Client: The target is the Streptomyces nucleotide exchange factor GrpE: MLTALLPVLDAVDRACEHEPITPGLKDITSTLETQLATLGMREVGEEGEKFDPTRHEAVTHHLDTTARHLTCTKVLRSGYRLGDRLLRPAYVEVTGPPPADGQPGPERTTGGRQPG

The starting nanobody, numbered sequentially, is: QVQLVESGGGLVQAGGSLRLACIASGRTYIIKSVAWFRQAPGKEREFVAAIRLSGGGTYYGESVKGRFTISRDNAKNTVYLQMNRLKPEDTAVYFCAAILRGTSSIDEPDKYFFWGQGTQVTVSS

Structure prediction before any mutation:
């Protein structure tokens, strides 16, 4: 049930990104945040957050050799959790150090290296 | 639902320092980031600094980088702007503002949901 509403929340996020915050959009967004909190739903994914592969899905990696860990530098699509249960991960761009040399293994799952 | 109140503005001599506070009340748990903007007479509102409340990331406008520091005190629902080495061109009304979604751009004023009334900062030569 609640996952069927996630596309609506995504449409609100697109409106907030591409339009000024009109009084109507402000009211809708504020009401949604309040109702999500009441239901125990929380947004996952925030710019500046440390990357966590159990909650985030990285779709782009920007190199920063001065960083010690991966940071979510852009949230492309919010994730959501209900209590402790992840409903969907956030899609994020990350910035951070290159993968470790000499340690075979993907930044992502090994199965994810297939074409497409 | 969320109220933001600025304090700490005033008159200061060039080279001096001032610390602004942005105190949030109401349903503060919906706030994702807080920013400071400023507006001088006859000019457009300019991004000054922002802080992401969850991850603590900080961002600065080019004209203030190295001189201003944004910080937070989560226990008091307060975000501070420490302004050092002030110049006459820093004279403006300073506003704090809040974003409610993690996907919103932090340096664009029209993406901000809540605004304070502003506090005047005047830097005399």
């Amino acid at each position: 049930m609640l996952t069927a509403l996630l596309p609506v929340l995504d449409a609100v996020d697109r409106a907030c990104e591409h339009e000024p915050i009109t009084p109507g959009l402000k009211d809708i967004t504020s009401t949604l945040e309040t109702q999500l909190a009441t239901l125990g739903m929380r947004e996952v994914g925030e710019e500046g957050e440390k990357f966590d592969p159990t909650r985030h899905e990285a779709v782009t990696h920007h190199l920063d050799t001065t960083a010690r860990h991966l940071t979510c530098t852009k949230v492309l699509r919010s994730g959501y959790r209900l209590g402790d249960r992840l409903l969907r991960p956030a899609y994020v761009e990350v910035t951070g150090p290159p993968p470790a040399d000499g340690q075979p293994g993907p930044e992502r799952t090994t199965g994810g290296r297939q074409p497409g | 639902q969320v109220q933001l109140v600025e304090s700490g503005g005033g008159l200061v001599q060039a080279g001096g320092s001032l610390r602004l506070a942005c105190i949030a009340s109401g349903r503060t748990y919906i706030i994702k980031s807080v920013a400071w903007f400023r507006q001088a007479p006859g000019k457009e509102r300019e991004f000054v600094a922002a802080i992401r409340l969850s991850g603590g990331g900080t961002y600065y406008g080019e004209s203030v980088k190295g001189r201003f520091t944004i910080s937070r005190d989560n226990a008091k629902n307060t975000v501070y702007l420490q302004m050092n080495r002030l110049k006459p061109e820093d004279t403006a009304v300073y506003f704090c503002a809040a974003i409610l979604r993690g996907t919103s751009s932090i340096d664009e004023p029209d993406k901000y949901f809540f605004w304070g009334q502003g506090t005047q900062v005047t830097v005399s030569s």

Consultant: However plausible they look, all the structures and binding effects here are computed, not measured.

Client: The first mutation is Phe114→Pro, in the binder's CDR3, where the ring rests on target Lys26. What happens?

Consultant: The design ranks far worse than the start, our baseline. No reliable pose emerges; proline may both remove the packing and distort the backbone.

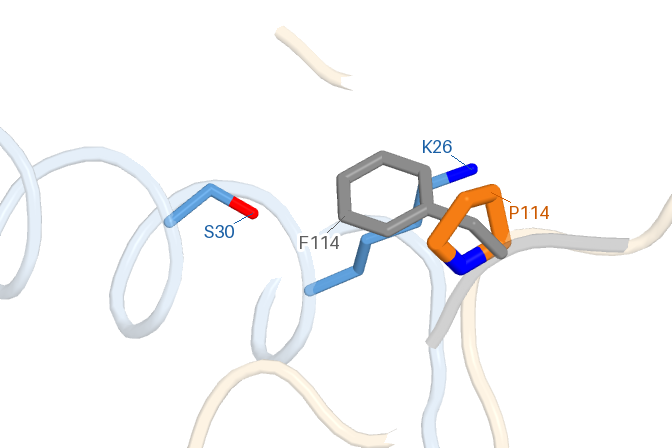
Phe114→Pro overlaid on the baseline pose, with the old side chain gray, the new one orange, and target Lys26 and Ser30 blue. Throughout, dashed lines are the polar contacts of just the one model drawn; some don't hold up in repeat predictions, and the text doesn't count them.

Client: And Arg101→Glu? This CDR3 arginine forms salt bridges with target Asp13, Glu33 and Glu43, touches Thr29 and hydrogen-bonds to Tyr80.

Consultant: It scores far below the baseline and finds no dependable pose. The acidic cluster probably repels glutamate.

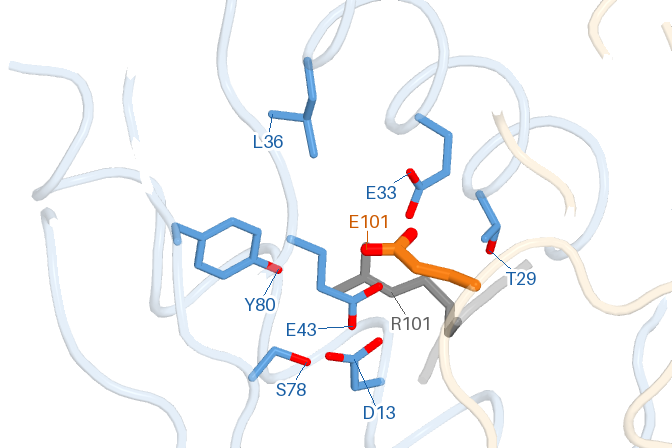
Arg101→Glu overlaid on the baseline pose, near target Asp13, Glu33 and Glu43.

Client: What about Arg101→Met with Leu100→Asp, whose leucine lies against target Ser30?

Consultant: The pair underperforms badly in silico, leaving the pose uncertain. Losing a positive charge and adding a negative one likely suits this acidic patch poorly, but the effects can't be separated.

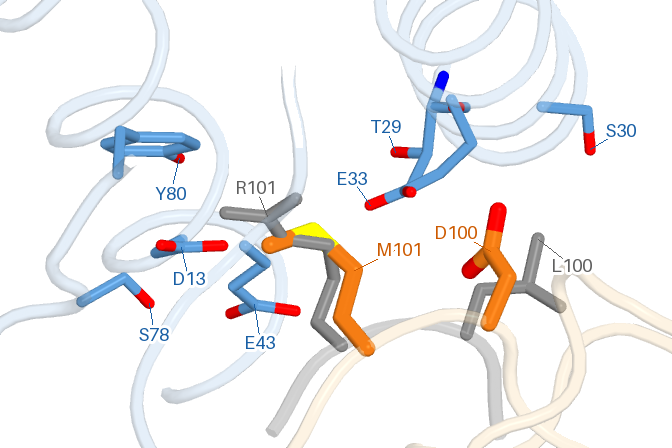
Leu100→Asp and Arg101→Met overlaid on the baseline pose, near target Asp13, Ser30 and Glu33.

Client: Next come Thr103→Asn and Asp110→Asn in CDR3. The threonine contacts target Val75; the aspartate shares a backbone hydrogen bond with target Ile21.

Consultant: This design ranks better and becomes the baseline. Asn103 keeps Val75 and hydrogen-bonds to target Asp13, Ser78 and, through its backbone, Glu43, while Asn110 only grazes Ile21. The added bonds or the reduced negative charge may help; neither mutation is tested alone.

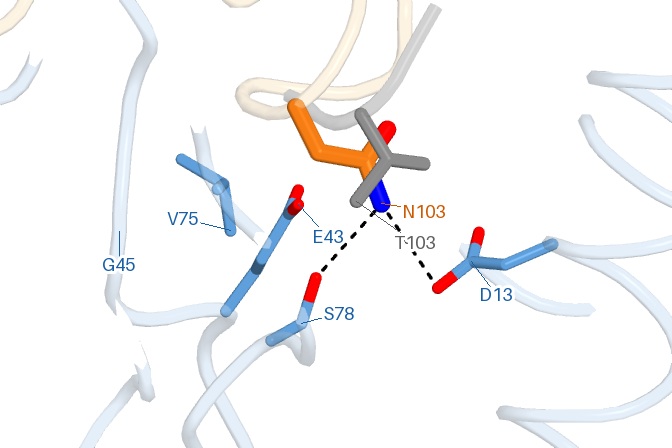
Thr103→Asn with target Asp13, Glu43, Val75 and Ser78.

Client: In CDR2, Arg52 lies against target Glu46 and Glu47, bonding to the latter's backbone. What does Arg52→Tyr do?

Consultant: It scores far above the baseline and is carried forward. Tyrosine contacts the same glutamates, but the pose shifts: the backbones of binder Gly55 and Gly56 now bond to Glu46, while binder Arg101 loses its bridge to target Glu43. The ring probably seats CDR2 against this target loop better than a flexible arginine does.

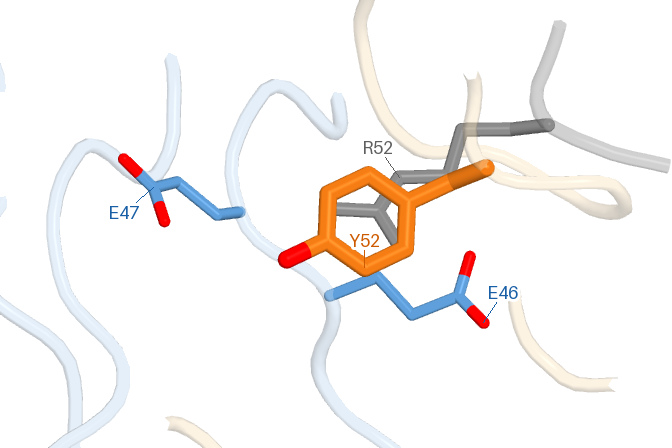
Arg52→Tyr with target Glu46 and Glu47.

Client: How about Arg101→Lys? The arginine now bridges target Asp13 and Glu33, and still contacts Thr29 and Tyr80.

Consultant: Lysine outperforms it in silico, giving a new baseline. It retains those partners and adds packing against target Leu9, Val12 and Asp13. A slimmer side chain seems to fit more closely while supplying the positive charge that glutamate and methionine lack.

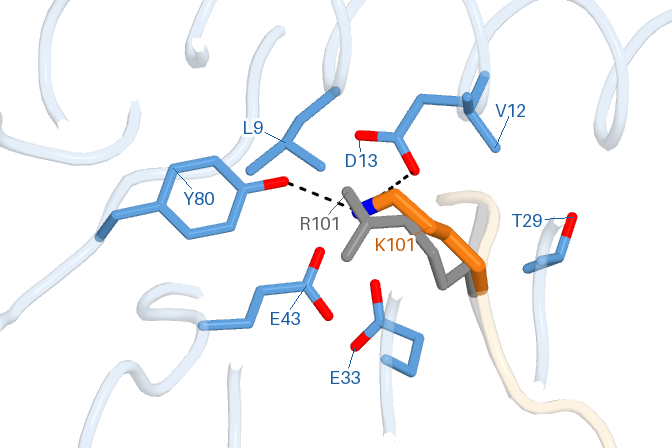
Arg101→Lys with target Leu9, Val12, Asp13 and Glu33.

Client: Suppose Tyr52→Asp comes with Phe114→Glu, replacing the rings on target Glu46 and Glu47, and on Lys26?

Consultant: That ranks far worse, with no trustworthy pose. Aspartate beside glutamates is probably repelled, though losing either ring could also matter.

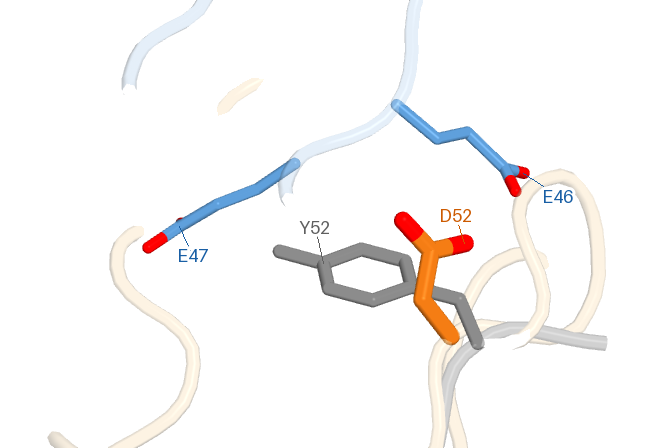
Tyr52→Asp overlaid on the baseline pose, near target Glu46 and Glu47.

Client: Phe113 in CDR3 nestles among target Cys16, Ile21, Lys26 and Thr29. What of Phe113→Glu?

Consultant: It scores far below the baseline. Glutamate touches Ile21 and makes hydrogen bonds with Lys26 and Thr29, but loses Cys16. Polar bonds apparently can't replace a ring in this partly hydrophobic patch.

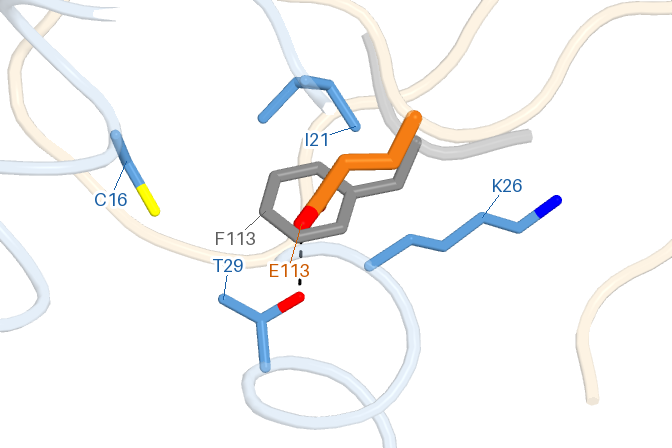
Phe113→Glu with target Cys16, Ile21, Lys26 and Thr29.

Client: And Ser54→Gly in CDR2, where serine hydrogen-bonds to target Glu46?

Consultant: The two rank about level, so the baseline keeps serine. Glycine bonds to Glu46 through its backbone, suggesting the hydroxyl is dispensable.

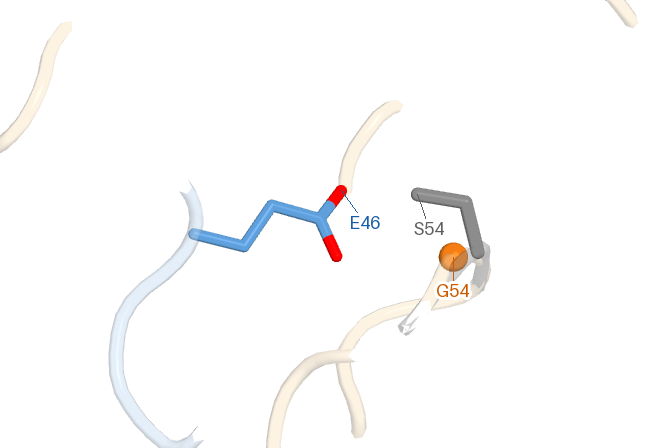
Ser54→Gly with target Glu46.

Client: What if Tyr52→Arg replaces the ring against target Glu46 and Glu47?

Consultant: The reversal ranks far worse. Arginine contacts target Glu46 and Glu49, and binder Gly55, Gly56 and Gly57 lose their backbone bonds to that loop. Here, shape seems to count for more than opposite charge.

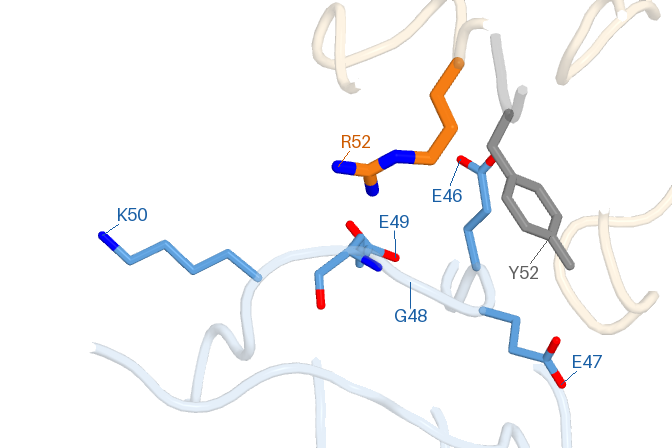
Tyr52→Arg with target Glu46, Glu47 and Glu49.

Client: Another design combines Arg27→Tyr in CDR1 with Tyr112→Trp in CDR3. The arginine rests on target Thr34; the tyrosine just brushes target Ile21.

Consultant: It underperforms the baseline in silico. Both contacts persist, but binder Gly56 and Tyr59 lose backbone-mediated bonds to the target's acidic loop. The local contacts don't explain this or single out either mutation.

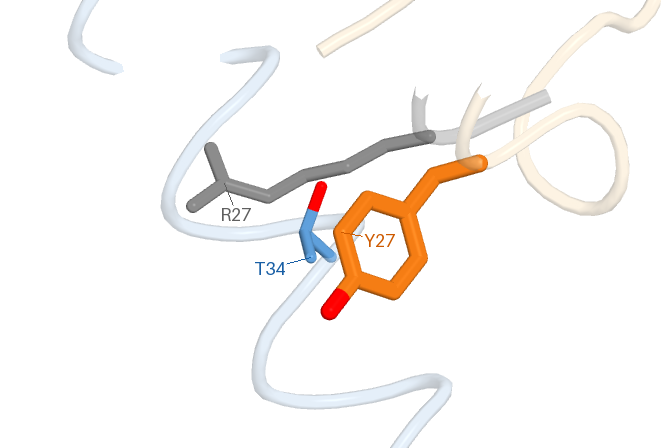
Arg27→Tyr with target Thr34.

Client: What about Gly102→Arg with Lys111→Arg in CDR3? The glycine's backbone bonds to target Asp13, and the lysine lies along target Cys16 to Glu19.

Consultant: Together they score far below the baseline. Arg102 gains salt bridges to target Asp13 and Glu17, and Arg111 bonds to the backbone of Glu17 and Glu19, yet binder Gly56 and Tyr59 again lose bonds. The extra bulk may disturb how CDR2 sits.

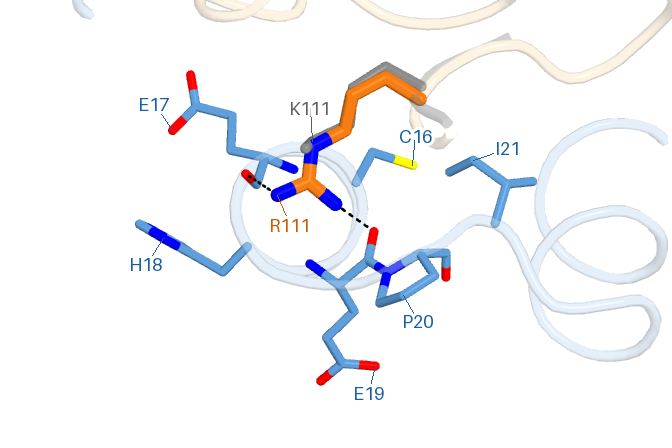
Lys111→Arg with target Cys16, Glu17, His18 and Glu19.

Client: Tyr112 makes only glancing contact with target Ile21. How does Tyr112→Asp fare?

Consultant: It ranks far worse and yields no convincing pose. So slight a contact doesn't explain that. Perhaps the ring supports CDR3's shape, or the acidic target disfavors the added charge.

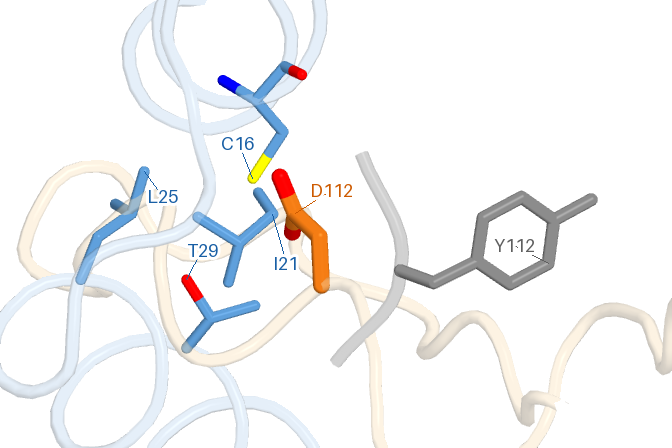
Tyr112→Asp overlaid on the baseline pose, near target Cys16, Ile21 and Leu25.

Client: And Gly56→Asn, where the CDR2 backbone bonds to target Glu46?

Consultant: This one scores below the baseline. Asparagine finds no lasting contact, and binder Gly57 and Tyr59 lose their bonds to the target backbone. The turn may need glycine's flexibility.

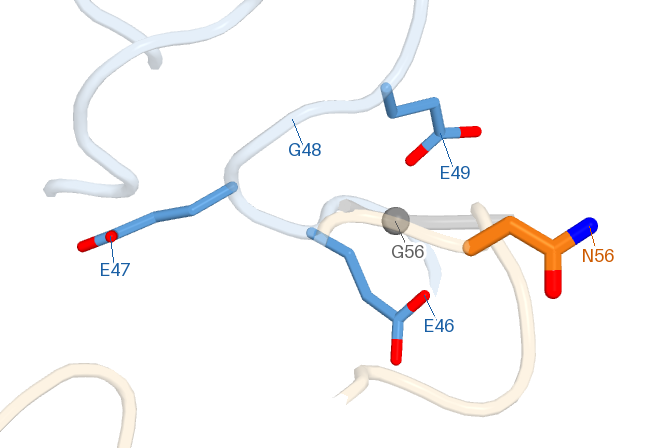
Gly56→Asn with target Glu46, Glu47 and Gly48.

Client: Ile30 in CDR1 sits against target Ser30, Glu33 and Thr34. What follows from Ile30→Phe?

Consultant: The design ranks worse. The ring trades Ser30 for target Ala37, and binder Tyr29 loses Thr34. A larger side chain may crowd its neighbor on this helix.

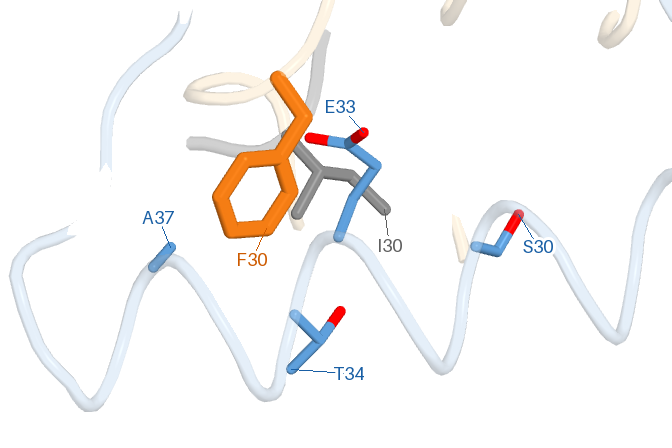
Ile30→Phe with target Ser30, Glu33, Thr34 and Ala37.

Client: How about Arg27→Glu with Ser54→Ile? The old residues contact target Thr34 and Glu46, respectively.

Consultant: The combination underperforms in silico. Glu27 adds a hydrogen bond to Thr34, and Ile54 packs against Glu46 and bonds to it through the backbone, but binder Gly56 loses its bond there. Either added negative charge or crowding in CDR2 could be responsible.

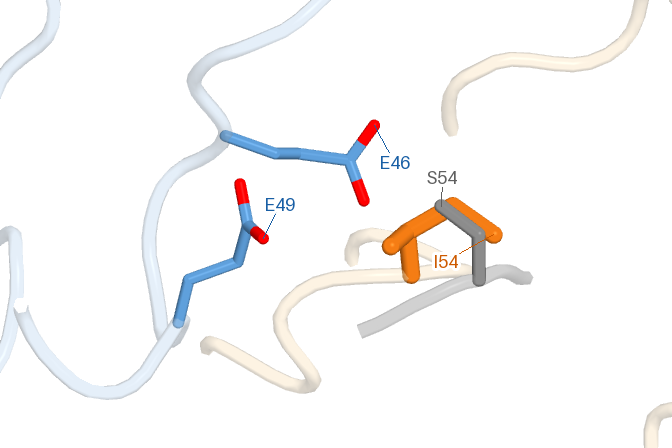
Ser54→Ile with target Glu46 and Glu49.

Client: Which design comes out best overall?

Consultant: The one carrying Arg52→Tyr, Arg101→Lys, Thr103→Asn and Asp110→Asn. It ranks far better than the start, with a confidently predicted interface: QVQLVESGGGLVQAGGSLRLACIASGRTYIIKSVAWFRQAPGKEREFVAAIYLSGGGTYYGESVKGRFTISRDNAKNTVYLQMNRLKPEDTAVYFCAAILKGNSSIDEPNKYFFWGQGTQVTVSS

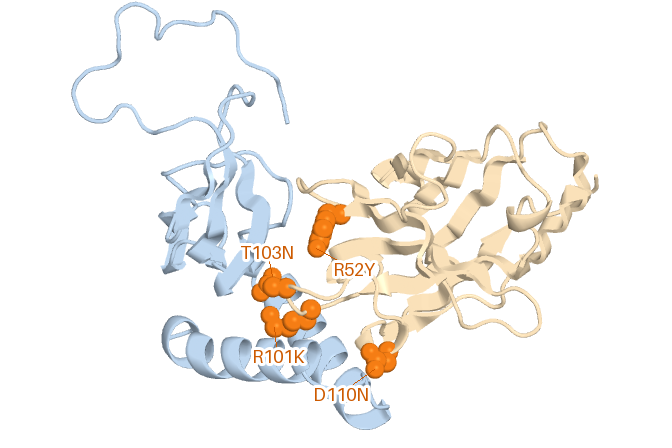
The whole final complex, with the target pale blue, the binder pale orange and the mutated side chains as orange spheres.

Client: So what does this target want from a binder?

Consultant: The predictions favor a slim positive side chain at binder position 101, between target Asp13 and Glu33, and a hydrophobic ring at 113, against target Cys16 and Ile21. Along the target's Glu46–Glu47 loop they favor tyrosine at binder position 52 and glycine at 56, with serine or glycine at 54. Elsewhere in the binder, they support keeping Ile30, Tyr112 and Phe114, and taking Asn103 and Asn110 as a pair.

They disfavor acids in place of the charge at 101 or the interface rings, and extra bulk at 30 or 56. Nor is arginine a general answer to this acidic surface: new salt bridges appear in designs that rank far worse, where CDR2 loses its backbone hydrogen bonds.